# Reading an antibody interface on a HicB-like antitoxin

A glutamate sits on a strand of the target, a bacterial HicB-like antitoxin domain protein, where arginines of the starting antibody Fv gather around it. Nearby, a loop and a helix offer mostly nonpolar surface. Every structure and outcome here reflects a computer model's view of the interface, and none was measured in a laboratory.

Target sequence: MVKKLEKKVYQYTAVFEESSKNGGFTAIIPALPGCISEGDSFEEAVANIQEAASLYLETMKNTKPEDQSVIVAPVKVRV

Starting design: VH: EVTLKESGPALVKPTQTLTLTCTFSGFSLSTSRIDVGWIRQPPGKALEWLANIYPSDRKRYNPSLKNRLTISKDTSKNQVVLTMTNMDPVDTATYYCARLLSPFLLVWGQGTMVTVSS VL: DIQMTQSPSSLSASVGDRVTITCLASEDNSLGFAWYQQKPGKAPKLLIYAASELLSGVPSRFSGSGSGTDYTLTISSLQPEDFATYYCQQYSGRLWTFGGGTKVEIK

Computed backbone of the complex, before any changes:
């Protein structure tokens, strides 16, 4: 197995959704299909999705680092 | 490269408490972060999720069983422990631990058969 | 109220046949869906994650499709080693829910 440069830092956009019923957060990384985690707080969910993504990149197919910005913005809608 | 092995009693009497351990090889809980889950399978039946424990020590339990289950880590022994109280013959099953690639069950132990009988 | 309806519960097919197994989830999920293979006396193995992503080392004759509530595992050309029981799994609402399984028998 070819050894990857484990000291490199990869950047991915994570999307967090707060649970209105149970509290806590669910986290996904859109660039890594199926990379999903959760936490009882935002900070815990951040830590957990970082760990899930690290394992994802080590054990799943080679995926390129996210090179482009992902923009999340509010839009105003007239009803 | 990472393997998991379940251990515990093969026979448990009704009302007793079952304690199962999951021991890791090729991986250290004290130096690495992993998500671990427990799943059971009654003979000839489908899989049923029991509990998960995360690197942060956060825990999740199957709601139908949560009052009977306790999951914990013992990093000094490189183990995850599941305790299930008030065992009943319907709890007869093969019990598996698994390493998660959350939310998927990536690496499974071989399983340990637990029979609940008087 | 999360349920998985997996069908059929069993099937018998010949080597080379195309086999299709379906799961209906009781609610939508966000790619928290997987397929597992279990051979007699063995632990399950992950085949497909995120509904359609093939785990490394799994033969390309296996494929997954679907979204929302309807999911399908397809074996494009059944091989003798594919004799096993297959389970779907959904992660939704912080719950891991499995289908009832499909036993595939090879003539």
């Amino acid at each position: 197995m070819v050894k990857k440069l484990e000291k490199k830092v990869y950047q991915y956009t994570a999307v967090f959704e707060e649970s209105s019923k149970n509290g806590g957060f669910t986290a996904i990384i859109p660039a890594l299909p199926g990379c999903i985690s959760e936490g009882d707080s935002f900070e815990e969910a951040v830590a957990n999705i970082q760990e899930a993504a690290s394992l994802y990149l080590e054990t799943m197919k080679n995926t390129k680092p996210e090179d482009q910005s992902v923009i999340v913005a509010p839009v105003k809608v007239r009803v | 490269e990472v393997t998991l092995k379940e251990s515990g009693p093969a026979l448990v009497k009704p009302t007793q408490t079952l304690t199962l351990t999951c021991t890791f090889s090729g991986f250290s809980l004290s130096t690495s972060r992993i998500d671990v889950g427990w799943i059971r399978q009654p003979p000839g039946k489908a899989l049923e999720w029991l509990a998960n424990i995360y690197p942060s020590d956060r825990k999740r339990y199957n709601p139908s069983l949560k009052n009977r289950l306790t999951i914990s880590k013992d990093t000094s022994k490189n183990q995850v422990v599941l305790t299930m109280t008030n065992m009943d013959p319907v709890d007869t099953a093969t019990y598996y631990c698994a390493r998660l690639l959350s939310p998927f069950l990536l690496v499974w132990g071989q399983g340990t058969m637990v029979t609940v009988s008087s | 109220d999360i349920q998985m309806t997996q069908s059929p519960s069993s099937l018998s097919a010949s080597v080379g046949d195309r086999v299709t197994i379906t799961c209906l989830a009781s609610e939508d999920n966000s790619l928290g869906f997987a397929w597992y293979q279990q051979k007699p006396g063995k632990a399950p193995k992950l085949l497909i994650y995120a509904a359609s992503e093939l785990l490394s080392g799994v033969p390309s004759r296996f494929s997954g499709s679907g979204s929302g509530t309807d999911y399908t595992l397809t074996i494009s050309s059944l091989q003798p080693e594919d004799f096993a029981t297959y389970y779907c799994q959904q992660y939704s609402g912080r719950l891991w829910t499995f289908g009832g399984g499909t036993k595939v028998e090879i003539k």

Numbering runs sequentially along each chain, without an antibody numbering scheme. Binder residues are marked VH or VL, and unmarked residues, such as that glutamate, Glu38, belong to the target. Each round starts from the best design so far and is compared with it.

## The Asn22 loop and the helix face

Round 1. VL Gly93, in CDR-L3, has no steady contact with the target. Does VL G93D favour or disfavour binding?

Prediction: It favours binding, and the change is kept. The aspartate hydrogen-bonds to Ser19 and Asn22, and its backbone also bonds to Asn22. A short polar side chain probably suits this polar patch.

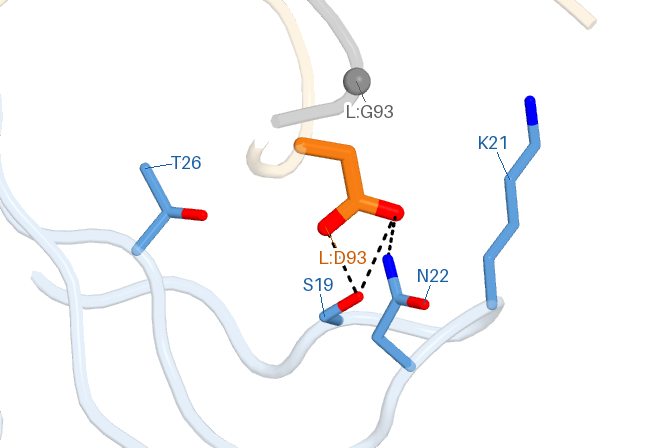
VL G93D near Ser19 and Asn22, with the old side chain gray, the new one orange and target residues blue. Each close-up shows one of several predicted models, with close polar atoms joined by dashes; the discussion ignores those that don't recur across predictions.

Round 2. VH Leu101, in CDR-H3, rests against Leu55 and Tyr56. Would VH L101V outcompete the best design so far?

Prediction: Yes, plausibly it would, and it is carried forward. Valine keeps both partners and also meets Thr59 and Met60, suggesting that the shorter branched side chain sits more snugly against the helix.

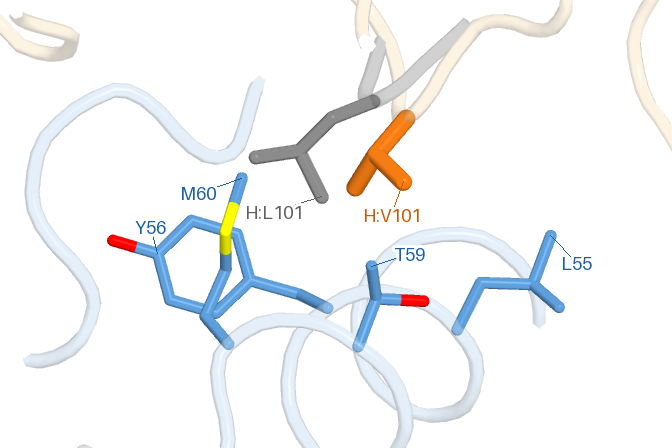
VH L101V with Leu55, Tyr56, Thr59 and Met60.

## Around Ile36 and Glu38

Round 3. VH Pro103, in CDR-H3, lies against Ile36. VL Arg94, in CDR-L3, forms salt bridges with Glu38 and Asp40, touches Asn22 and hydrogen-bonds to the backbone of Gly23 and Gly39. What word describes the effect of VH P103L + VL R94H on binding?

Prediction: Decline, and a large one. Leucine still meets Ile36, while histidine touches Asn22 and hydrogen-bonds to Glu38 but forms no salt bridge. Lost charge pairing may contribute, though the two changes cannot be separated.

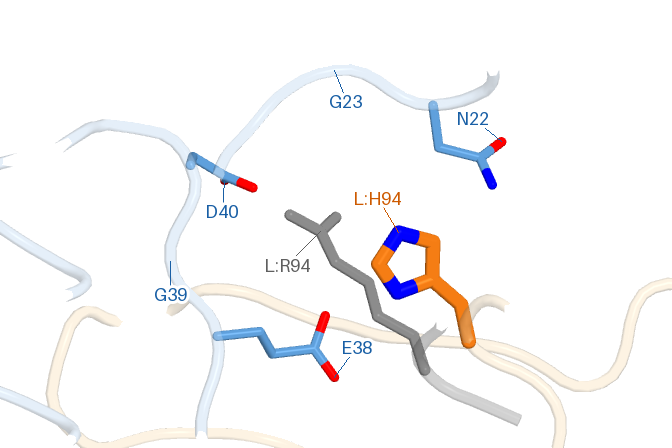
VL R94H with Asn22, Glu38 and Asp40.

Round 4. VL R94G removes the side chain that pairs with Glu38 and Asp40. Does this help or hinder binding?

Prediction: It hinders binding. Glycine only grazes Glu38, and the salt bridges and backbone hydrogen bonds disappear. This acidic patch seems to prefer a long, positively charged partner.

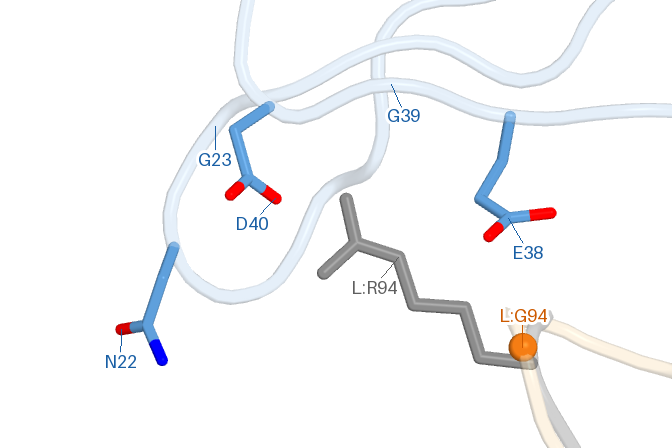
VL R94G with Glu38, Gly39 and Asp40.

## The Pro33 loop and its neighbours

Round 5. VL Ala50, in CDR-L2, sits against Pro33. Would VL A50Y beat the best design so far for the target?

Prediction: No, plausibly it would lose. Tyrosine covers Pro33, Gly34 and Ile36, but VH Val101 loses Thr59. The ring may shift the binder enough to spoil the fit elsewhere.

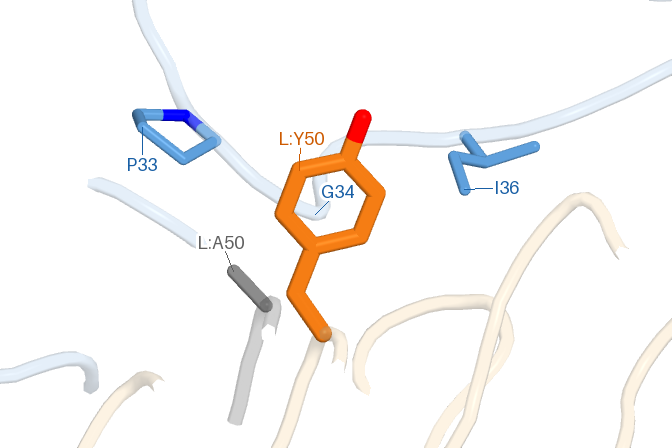
VL A50Y beside Pro33, Gly34 and Ile36.

Round 6. VH Phe104, in CDR-H3, lies over Gly34, and VL Ala50 meets Pro33. What does VH F104L + VL A50T do to binding?

Prediction: Decline, by a wide margin. Threonine keeps Pro33, but leucine only brushes Gly34 and Met60. Salt bridges from VH Arg33 to Glu51 and VH Arg60 to Asp40 also vanish. A flat ring may cover glycine better, although either change could be responsible.

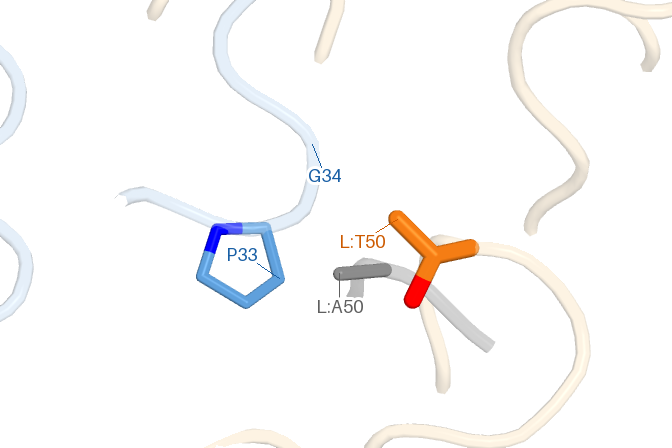
VL A50T beside Pro33 and Gly34.

Round 7. VL Ser30, in CDR-L1, makes only glancing contact with Ile28, Gly34 and Ile36. Does VL S30M favour or disfavour binding?

Prediction: It does neither to any clear degree, so serine stays. Methionine settles against Ile28, and VH Phe104 reaches Met60. The added packing may merely offset the cost of ordering a flexible side chain.

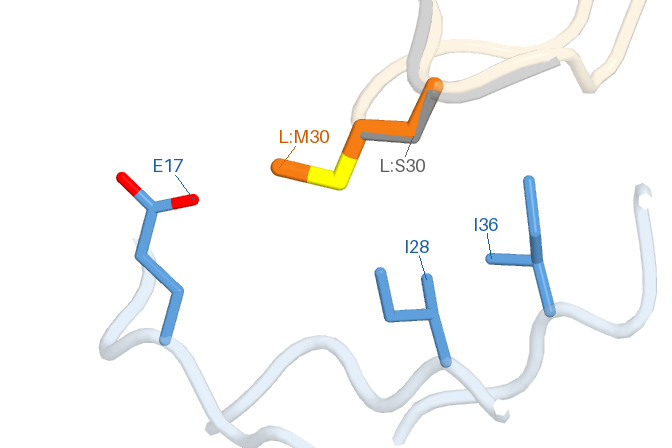
VL S30M with Glu17, Ile28 and Ile36.

Round 8. VL A50L puts leucine where alanine touches Pro33. Would this variant outcompete the best design so far?

Prediction: No, plausibly it would lose heavily. The binder cannot be placed on the target with confidence, so there are no contacts to interpret. Together with the tyrosine result, this suggests limited room beside Pro33.

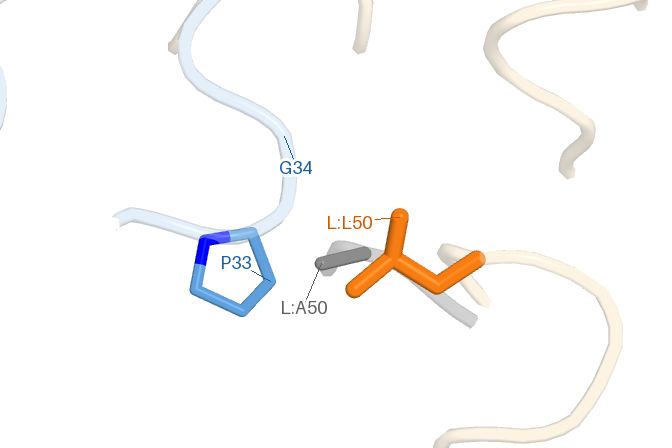
VL A50L with Pro33 and Gly34.

Round 9. VH Leu106, in CDR-H3, contacts Thr59, while the framework residue VL Tyr49 leans on Tyr56 and Met60. Which word sums up binding after VH L106F + VL Y49S?

Prediction: Decline, a steep one. No reliable arrangement of the complex emerges. Removing an aromatic ring or crowding Thr59 could each disturb packing along the helix, but neither is tested alone.

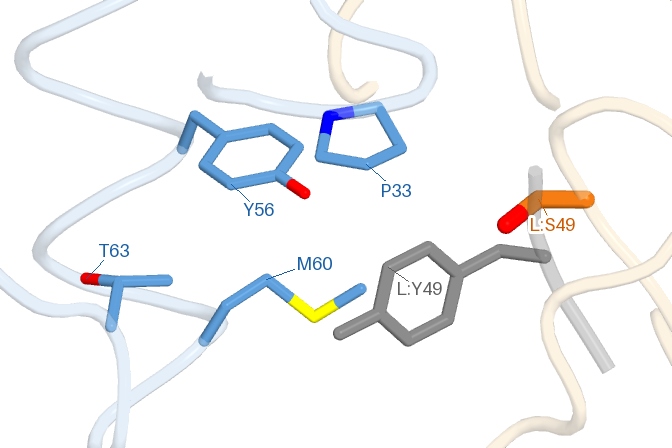
VL Y49S with Tyr56 and Met60.

Round 10. VH Pro103 contacts Ile36, and VL Leu31, in CDR-L1, skims Pro33, Gly34 and Ile36. Does VH P103V + VL L31G work for or against binding?

Prediction: It strongly favours binding, and both changes are kept. Valine holds Ile36, while glycine makes only faint contact. VH Ser102 gains a hydrogen bond to the Gly34 backbone and VH Arg58 reaches Asn48, though VH Arg33 loses its salt bridge to Glu51 and VL Arg94 its bond to Gly23. Together the changes may let the loops settle more closely, but neither can be credited alone.

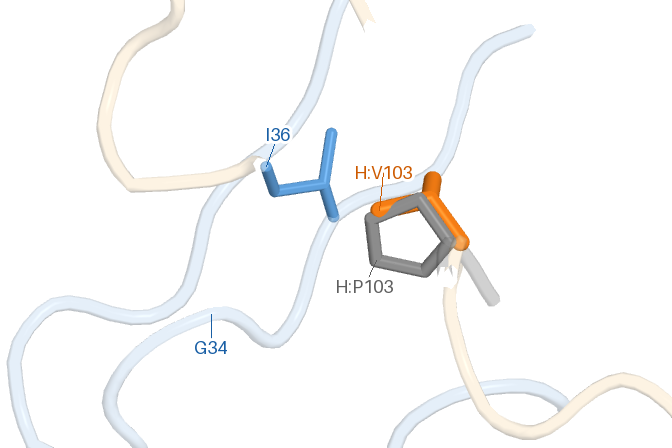
VH P103V beside Gly34 and Ile36.

## The Glu38 strand and the neighbouring helix

Round 11. VH Arg58, in CDR-H2, forms a salt bridge with Glu38 and lies against Asn48. Would VH R58V win out over the best design so far?

Prediction: No, plausibly it would fall far behind. Valine touches Gly39 instead, and VH Val101 loses Thr59. A short nonpolar side chain probably cannot replace arginine's reach and charge.

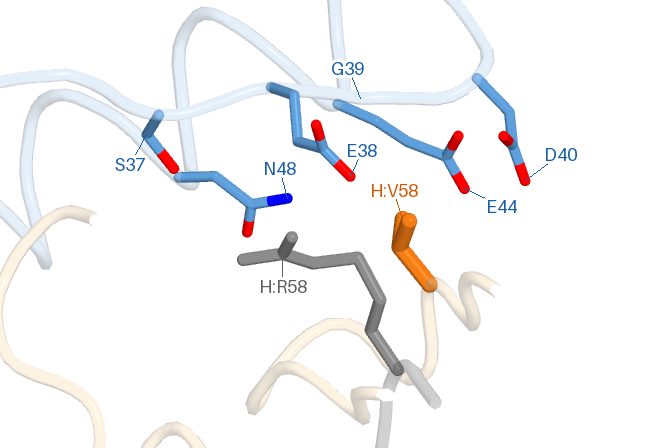
VH R58V with Glu38, Gly39 and Asn48.

Round 12. VL Arg94 now pairs with Glu38 and Asp40, touches Asn22 and bonds to the Gly39 backbone. What verdict captures the effect of VL R94Q on binding?

Prediction: Decline. Glutamine still lies against Asn22 and Glu38, but the salt bridges go, as does one between VL Glu27 and Lys21. Length without charge appears insufficient.

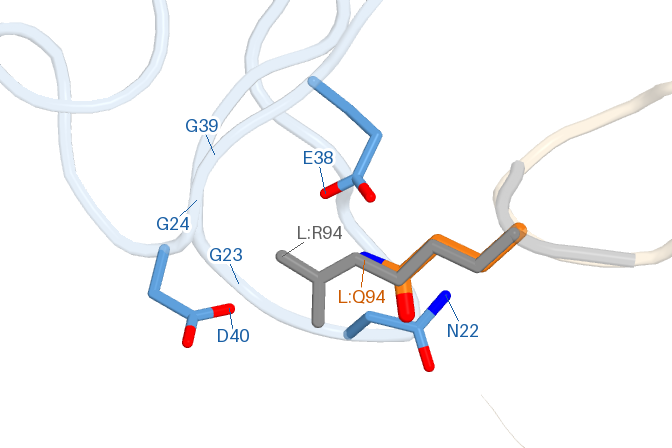
VL R94Q with Asn22, Glu38 and Asp40.

Round 13. VL Tyr91, in CDR-L3, presses against Ile36. Does VL Y91R favour or disfavour binding?

Prediction: It disfavours binding. Arginine only brushes Thr26, Ile36, Ser37 and Glu38, forming no salt bridge. Nonpolar cover for Ile36 seems more useful here than another positive charge.

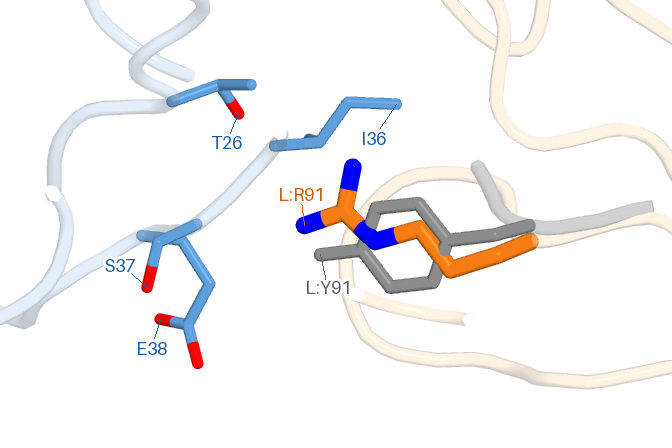
VL Y91R with Thr26, Ile36, Ser37 and Glu38.

Round 14. VH Arg33, in CDR-H1, scarcely reaches Glu51, while VL Arg94 pairs with Glu38 and Asp40. Would VH R33K + VL R94Y outcompete the best design so far?

Prediction: No, plausibly it would lose. Lysine stays marginal. Tyrosine meets Asn22 and Glu38 and hydrogen-bonds to the backbone of Phe25 and Gly39. The missing salt bridges are a likely cause, though the lysine may contribute.

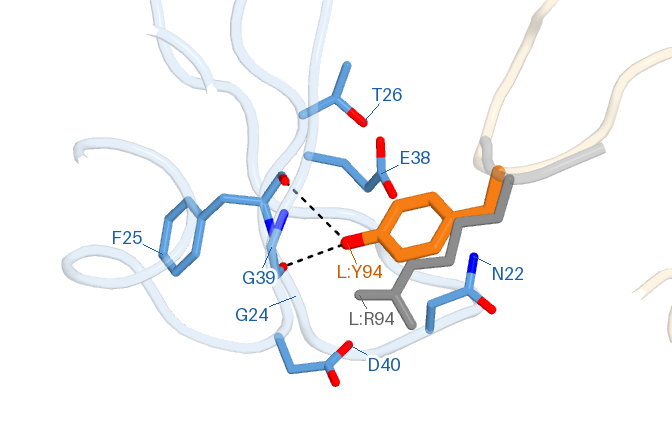
VL R94Y with Asn22, Phe25, Glu38 and Gly39.

Round 15. VL Gly32, in CDR-L1, is only just in contact with Ile36. How does VL G32D affect binding?

Prediction: Decline, and a sharp one. Aspartate presses on Ile36, and a restored salt bridge from VH Arg33 to Glu51 does not compensate. Burying a carboxylate against nonpolar surface is probably costly.

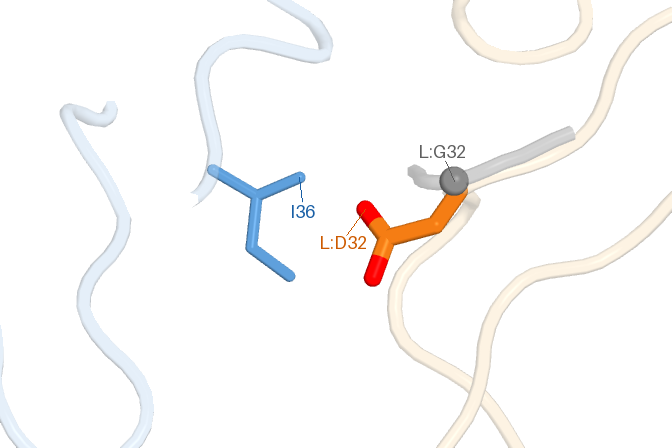
VL G32D beside Ile36.

Round 16. VH Arg99, in CDR-H3, lightly touches Leu55 and Thr59. Does VH R99F help or hinder binding?

Prediction: It hinders binding greatly. Phenylalanine rests on Leu55, and contacts shift elsewhere: VH Pro55 leaves Glu51, VH Arg58 trades Asn48 for Glu44, and VH Tyr54 bonds to Glu38. These mixed shifts do not explain so large a drop.

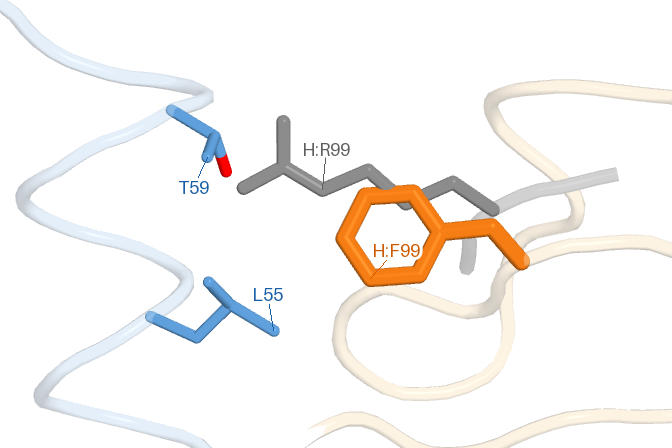
VH R99F with Leu55 and Thr59.

Round 17. VL R94S places a small hydroxyl side chain where arginine pairs with Glu38 and Asp40. Would it beat the best design so far?

Prediction: No, plausibly it would lose. Serine hardly reaches Glu38, and VL Asp93 loses its hydrogen bond to Asn22. As with glycine, both reach and charge appear to be lacking.

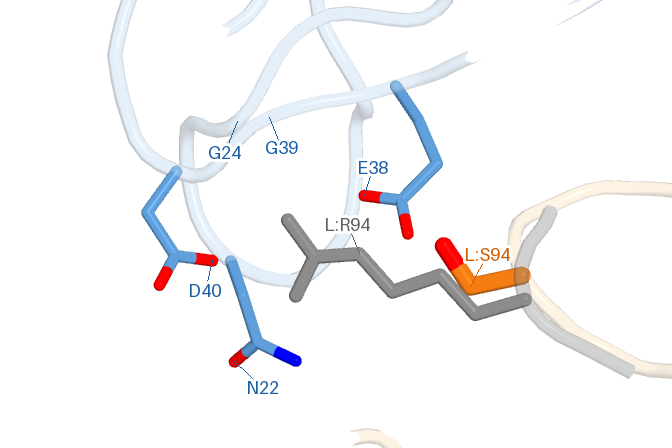
VL R94S with Asn22, Glu38 and Asp40.

Round 18. VL R94T swaps the same arginine, with its links to Glu38, Gly39 and Asp40, for threonine. What word describes the consequence for binding?

Prediction: Decline, a large one. Threonine touches Glu38 without a salt bridge, while VL Glu27 loses its pairing with Lys21 and VL Asp93 its bond to Asn22. Lost charge probably matters again, but the contacts do not clearly explain the larger fall than with serine.

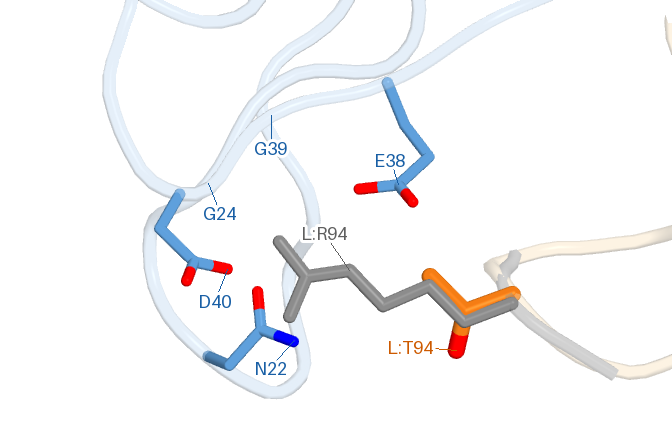
VL R94T with Asn22, Glu38 and Asp40.

## The whole interface

The best design overall comes from round 10 and carries VH L101V + VH P103V + VL L31G + VL G93D. It is predicted to bind far better than the start, with a confidently modelled interface.

Final design: VH: EVTLKESGPALVKPTQTLTLTCTFSGFSLSTSRIDVGWIRQPPGKALEWLANIYPSDRKRYNPSLKNRLTISKDTSKNQVVLTMTNMDPVDTATYYCARLVSVFLLVWGQGTMVTVSS VL: DIQMTQSPSSLSASVGDRVTITCLASEDNSGGFAWYQQKPGKAPKLLIYAASELLSGVPSRFSGSGSGTDYTLTISSLQPEDFATYYCQQYSDRLWTFGGGTKVEIK

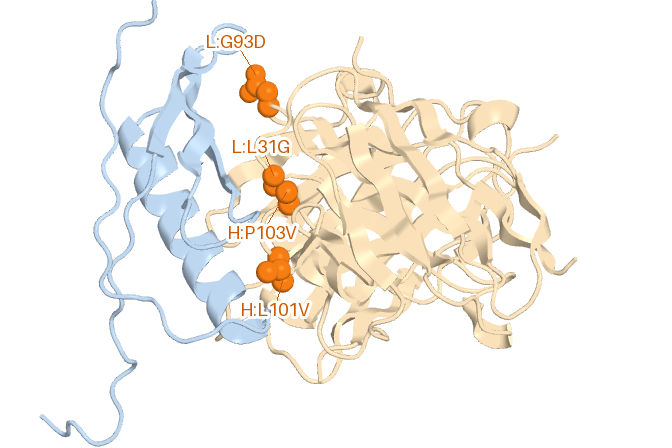
The final complex, with the target pale blue, the binder pale orange and side chains that differ from the start as orange spheres.

The predictions favour long, positive side chains around Glu38 and Asp40, supplied by VH Arg58, VH Arg60 and VL Arg94. Every variant replacing VH Arg58 or VL Arg94 fares worse, while VH Arg60 is untested. Beside them, an aspartate at VL 93 provides hydrogen bonds to Ser19 and Asn22.

On the nonpolar surface, they favour compact side chains: valine at VH 101 against the helix, alanine at VL 50 against Pro33, and VH Val103 combined with VL Gly31 near Ile36. VH Ser102 bonds to the target backbone, while the rings of VL Tyr91, VH Phe104 and VL Tyr49 cover Ile36, Gly34 and Tyr56 respectively, though the last two rings are only replaced in paired changes.

The predictions argue against neutral replacements for VH Arg58 and VL Arg94, charged residues beside Ile36 at VL 32 or VL 91, extra bulk at VL 50 and phenylalanine at VH 99. An added contact is not enough by itself, and seems to help only when the surrounding interface still fits.